Researcher: The target is peptide deformylase from Dictyoglomus thermophilum: MIREIRKVGDPILKTKAKKVEKIDEKVKELARDMIETMKFCNGVGLAAPQVGESLRIIVVDYEDNPIVLINPEIIEMSGEELDYEGCLSVPGVEVPVKRAERIVFKAQDLDGRTKKYRAKGLLARVVQHEVDHLDGMLILDRAVEETLKTEEK

The starting design, our first baseline, is a 71-residue minibinder: GPSPEELARMARLRASIRNAQSWVEQFEEILRRLREAGNPADAAQMAHLEKVIEFYERQIRFLQEMLRELQ

Computed backbone of the complex, before any changes:
Amino acid sequence: MIREIRKVGDPILKTKAKKVEKIDEKVKELARDMIETMKFCNGVGLAAPQVGESLRIIVVDYEDNPIVLINPEIIEMSGEELDYEGCLSVPGVEVPVKRAERIVFKAQDLDGRTKKYRAKGLLARVVQHEVDHLDGMLILDRAVEETLKTEEK
Amino acid sequence: GPSPEELARMARLRASIRNAQSWVEQFEEILRRLREAGNPADAAQMAHLEKVIEFYERQIRFLQEMLRELQ
């Protein structure tokens, strides 16, 4: 099922999401719907608060495969990269956001197994972005204070 | 005259401006309805929406300036 994307102004996007204590059929159904919703929107990541569920679940496009990450936790960060980000929940804008270039994170899969992941570049950026949603943080909260780029000629 | 690439860039800027303006209108409508309801529980949501509108309006102004410089 495709779910409604909650937009900035909805209180759920500013609320810290709850840890998933039990990976039951409702959690698995939500994860399937999140993958379907992400693909329908041509997104590369989605967090459960964006579909109205205050749970610590994200989905990301990992090497052309969608994966479900339950209770994700970033455990190492290194490097720094500034780049523009958009968000399905903050439509019509792109803002410059500074992220770690490389991360190590852990999360449970749908079978409840904890796995450790390394990511860099775009994937690292997407995971950091989606984990922010679980803590009630939007790209507006991270935007680097400066004028829009004027690169034209 | 402008190149095909310059025309495409100006069209993208115009579309971005129209899209952002449409979102401001929607956020303003939500804020208006919350103000009319007068529910104290909505205070944080209203304050956040005010910040969001200010952010979008700032982005629109910068996009309009970029468009003006291309013309």

Where does it sit?

Modeller: Two of its helices lie against a site made mostly of target loops. Every structure and binding outcome here is predicted, and nothing is measured.

Researcher: Binder Tyr56, in helix 2, contacts target Val90, Pro91 and Val93 and hydrogen-bonds to Pro91's backbone. Is binding impaired by p.Tyr56Leu?

Modeller: Yes, it's predicted to be impaired, so the baseline stays. The candidate can't be placed reliably, but leucine lacks both ring and hydroxyl, which probably matters.

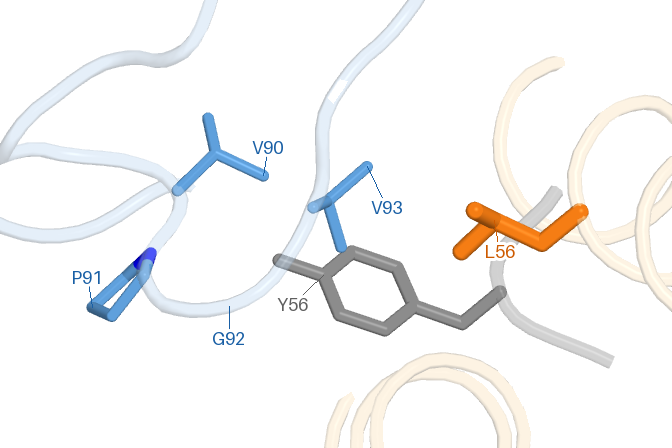
The p.Tyr56Leu substitution, old side chain gray and new orange, with target Val90, Pro91, Gly92 and Val93 in blue. Each close-up shows one of several predicted models, with close polar atoms joined by dashes; a bond that most other predictions lack is treated as absent in the text.

Researcher: Binder Phe27, in helix 1, rests on target Val8, while Glu69, in helix 2, has no steady partner. If we make p.Phe27Met and p.Glu69Phe, do we lose affinity?

Modeller: Yes, predicted affinity falls. The pose is uncertain, and neither substitution can be blamed alone.

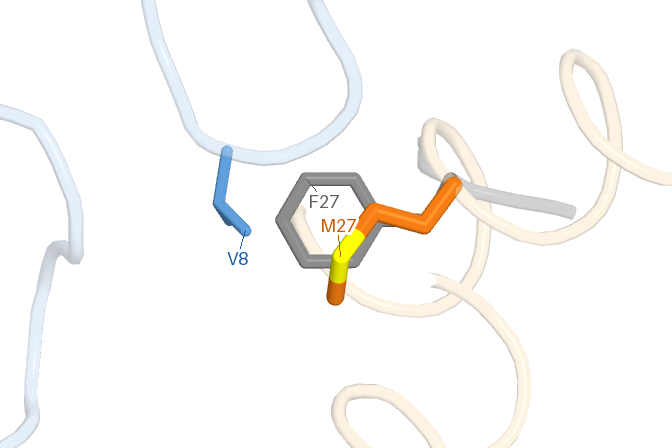
The p.Phe27Met substitution beside target Val8.

Researcher: Binder Phe55, in helix 2, lies against target Val93, Val95 and Leu140. Any binding penalty from p.Phe55Arg?

Modeller: Yes, a large computed penalty. No dependable pose emerges, but a charge presumably suits this hydrophobic patch poorly.

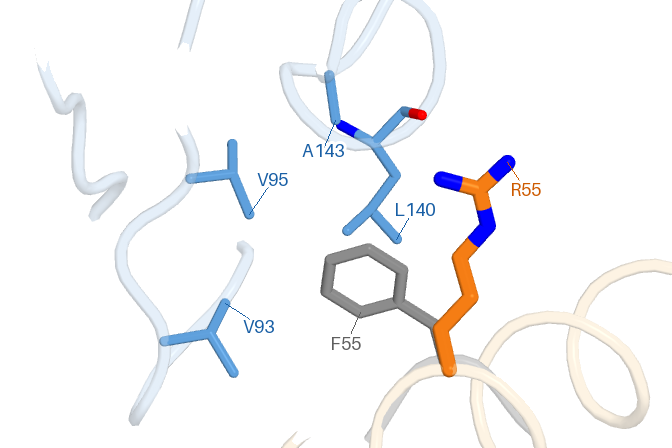
The p.Phe55Arg variant laid onto the earlier pose, with target Val93, Val95 and Leu140.

Researcher: In binder helix 2, Gln45 hydrogen-bonds to target Gly9's backbone and touches Pro11, while binder Leu70 makes no lasting contact. Do p.Gln45Met and p.Leu70His weaken or strengthen the grip?

Modeller: They weaken the modelled grip and leave the placement doubtful. Methionine's side chain can't donate that hydrogen bond, though either substitution could be responsible.

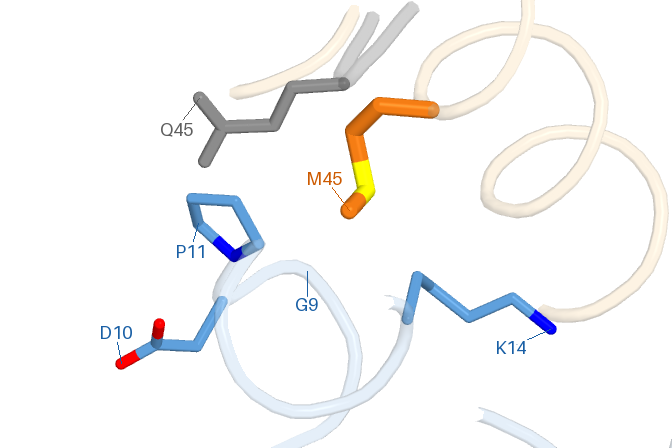
The p.Gln45Met substitution near target Gly9 and Pro11.

Researcher: Neither Leu63 nor Glu69, in binder helix 2, steadily touches the target. What's the verdict on p.Leu63Arg with p.Glu69Ala?

Modeller: Favourable: predicted binding improves greatly, and both join the baseline. The pose shifts, with Arg63 grazing target Val93 and Glu94, Ala69 brushing target Leu148, and binder Phe62 meeting target Glu146. A more positive helix may suit those glutamates, but the credit belongs to the pair.

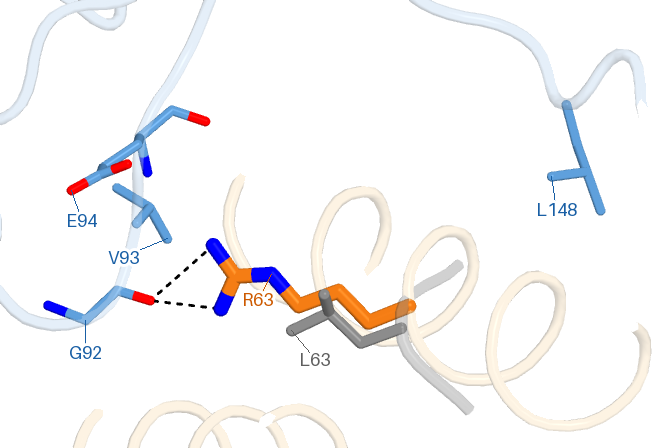
The p.Leu63Arg substitution near target Val93, Glu94 and Leu148.

Researcher: Binder His48, in helix 2, leans on target Lys14. Is the p.His48Glu candidate a better binder than the baseline?

Modeller: Yes, it's predicted to be better and becomes the baseline. Glu48 still meets Lys14, although binder Phe55 loses target Val93. Opposite charges plausibly explain the gain.

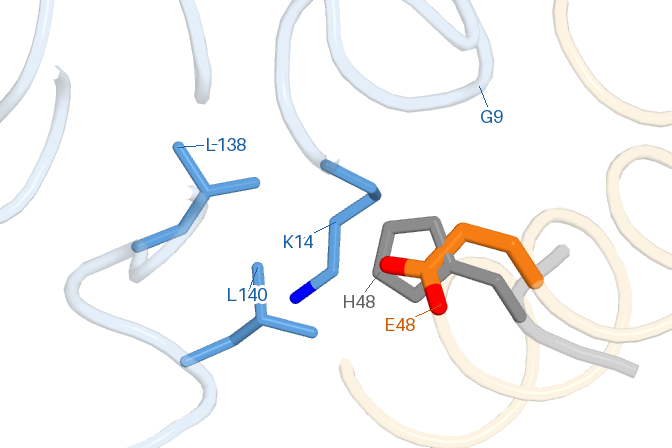
The p.His48Glu substitution beside target Lys14.

Researcher: Binder Trp23, in helix 1, covers target Lys7 and Pro91, and binder Phe55 contacts target Val95 and Leu140. Is binding impaired by p.Trp23Pro with p.Phe55Met?

Modeller: Yes, severely, in the prediction. Pro23 keeps only Pro91, and Met55 only Leu140. Both lose packing, and proline may also distort the helix, so the causes can't be separated.

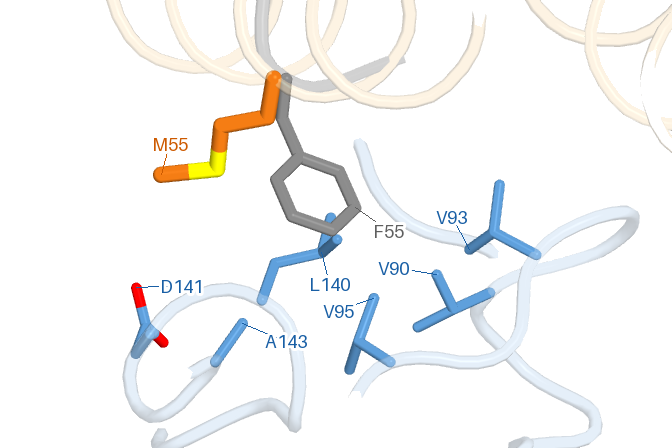
The p.Phe55Met substitution with target Val93, Val95 and Leu140.

Researcher: Binder Gln45 still bonds to target Gly9 and touches Pro11. If we make p.Gln45Met alone, do we lose affinity?

Modeller: Yes, computed affinity falls. Met45 merely rests against Gly9, and binder Gln59 picks up target Val95. Losing the hydrogen bond and the Pro11 contact probably contributes.

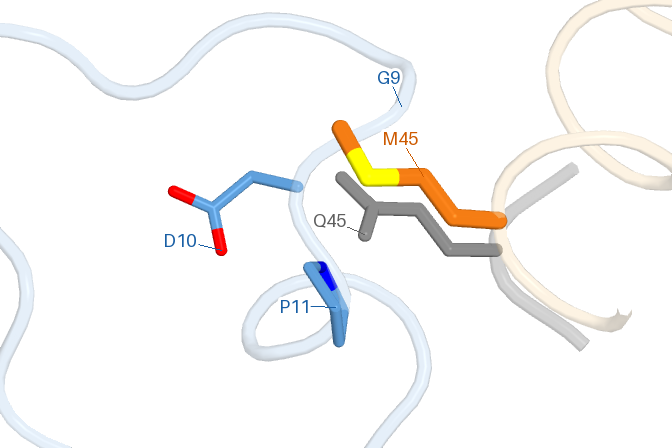
The p.Gln45Met substitution with target Gly9, Asp10 and Pro11.

Researcher: Binder Tyr56 retains its packing on target Val90, Pro91 and Val93, and its backbone bond. Any binding penalty from p.Tyr56Phe?

Modeller: Yes, a heavy predicted penalty. Phe56 loses the bond and Val93. Binder Glu48 gains a salt bridge to target Lys14 and binder Phe55 regains Val93, yet these don't compensate, suggesting that the hydroxyl is an anchor.

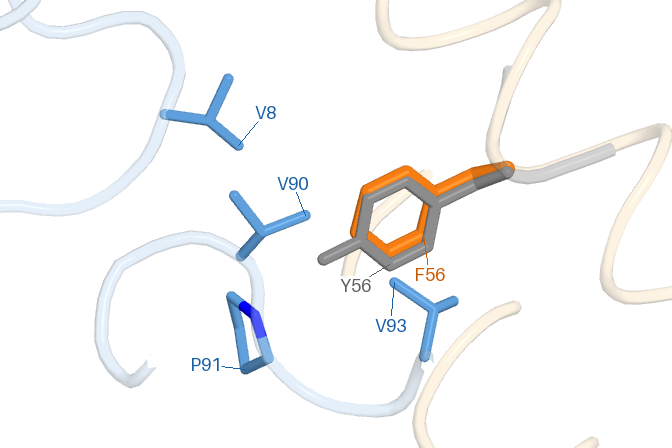
The p.Tyr56Phe substitution with target Val90, Pro91 and Val93.

Researcher: Binder Ala20, in helix 1, only just reaches target Gly92. Does p.Ala20Leu weaken or strengthen the grip?

Modeller: It strengthens the modelled grip and is carried forward. Leu20 settles against Gly92 and binder Phe55 recovers target Val93, though binder Tyr56 stops packing against target Pro91. The longer side chain likely fills space beside the glycine.

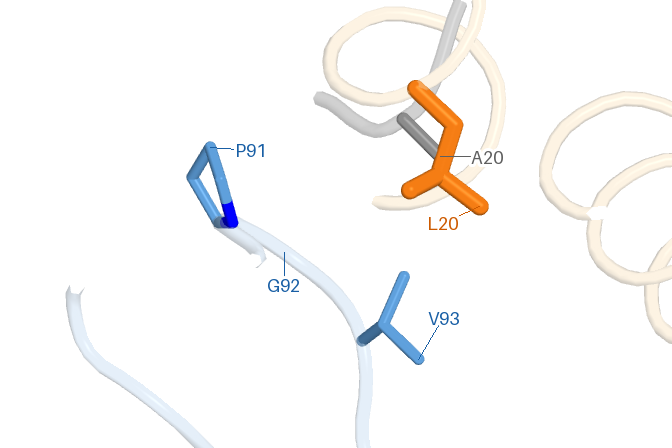
The p.Ala20Leu substitution with target Pro91, Gly92 and Val93.

Researcher: One turn away, binder Ser16 skims target Gly92. What's the verdict on p.Ser16Ala?

Modeller: Neutral. Predicted binding is about the same, so the baseline keeps serine. Ala16 has no steady contact, while binder Lys51 gains one with target Leu140. This position seems peripheral.

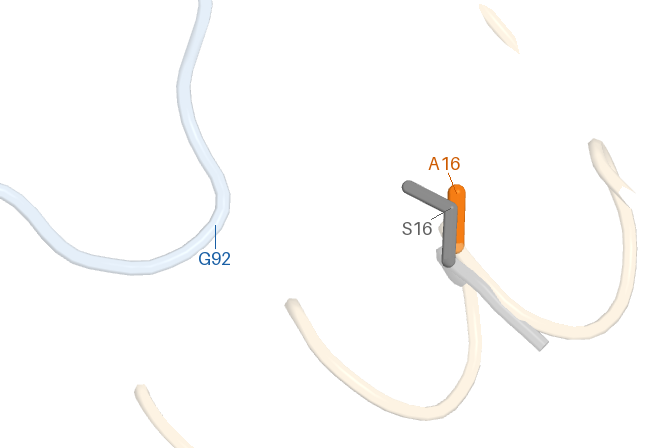
The p.Ser16Ala substitution near target Gly92.

Researcher: Binder Arg63 now lightly touches target Gly92 and Glu94. Is the p.Arg63Ser candidate better than the baseline?

Modeller: No, it's expected to be a poorer binder. Ser63 makes no lasting contact, and binder Phe62 loses target Glu146 and Thr147. Arginine may help hold the pose through attraction to nearby glutamates.

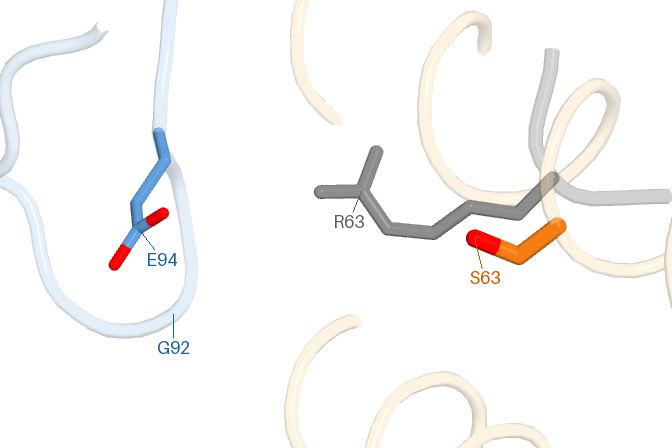
The p.Arg63Ser substitution near target Gly92 and Glu94.

Researcher: Back to binder Gln45, with its bond to target Gly9 and contact with Pro11. Is binding impaired by p.Gln45Trp?

Modeller: Yes, predicted binding is impaired. Trp45 keeps both interactions, so the contacts don't explain the loss.

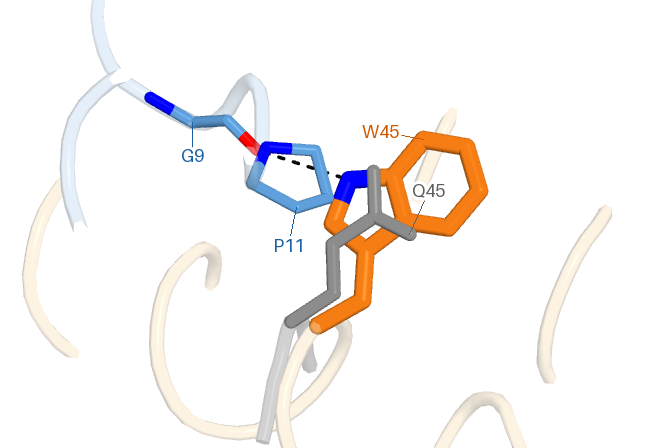
The p.Gln45Trp substitution with target Gly9 and Pro11.

Researcher: Binder Phe55 again spans target Val93, Val95 and Leu140. If we make p.Phe55Thr, do we lose affinity?

Modeller: Yes, computed affinity falls sharply. Thr55 only grazes Leu140 and is probably too small to cover the patch.

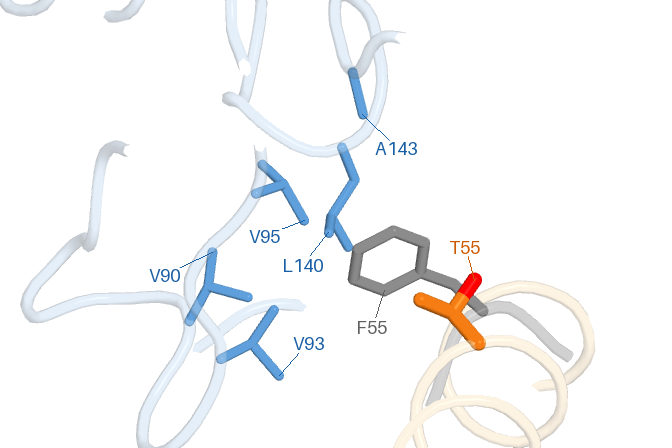
The p.Phe55Thr substitution with target Val93, Val95 and Leu140.

Researcher: Binder Leu20 sits on target Gly92, and binder Phe62, in helix 2, on target Glu146, Thr147 and Leu148. Any binding penalty from p.Leu20Gln with p.Phe62Tyr?

Modeller: Yes, a large predicted one. Gln20 hydrogen-bonds to Gly92's backbone, Tyr62 loses Glu146, and binder Tyr56 packs against target Pro91 again. Added polarity may be costly at either position, but neither is isolated.

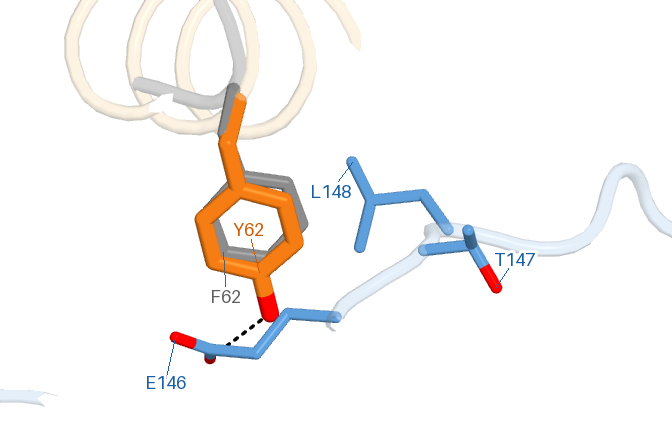
The p.Phe62Tyr substitution with target Glu146, Thr147 and Leu148.

Researcher: Binder Glu48 lies against target Lys14. Does p.Glu48Arg weaken or strengthen the grip?

Modeller: It greatly weakens the modelled grip. Arg48 still touches Lys14, so repulsion is the likely cause, which also fits glutamate outperforming histidine.

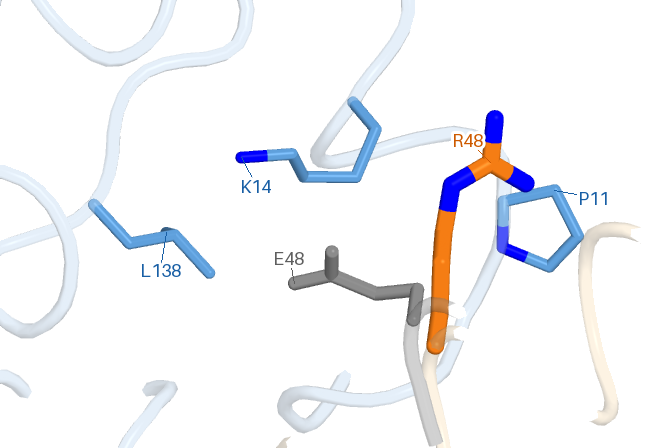
The p.Glu48Arg substitution with target Pro11, Lys14 and Leu138.

Researcher: Which design is best overall?

Modeller: The one carrying p.Ala20Leu, p.His48Glu, p.Leu63Arg and p.Glu69Ala. It has a confidently modelled interface and is predicted to bind far better than the start: GPSPEELARMARLRASIRNLQSWVEQFEEILRRLREAGNPADAAQMAELEKVIEFYERQIRFRQEMLRALQ

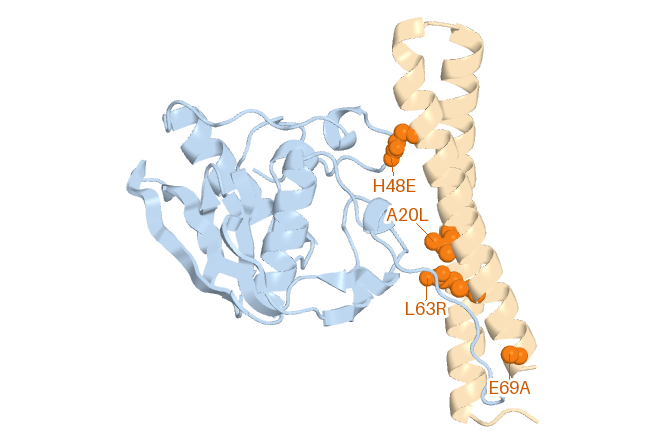
The final complex, target pale blue and binder pale orange, with side chains that differ from the start as orange spheres.

Researcher: What does this target want from a binder?

Modeller: The predictions favour two central aromatics: Phe55 on the target's Val93, Val95 and Leu140 patch, and Tyr56 with its hydroxyl on target Pro91's backbone. Around them, they favour leucine at 20 against target Gly92, glutamine at 45 bonding to target Gly9, an acid at 48 facing target Lys14, and arginine at 63 near target Glu94. Binder Trp23, Phe27 and Phe62 add aromatic packing, though the evidence for them comes only from paired substitutions.

The predictions argue against a small or charged residue at 55, losing the hydroxyl at 56, a positive charge at 48, serine at 63, and methionine or tryptophan at 45.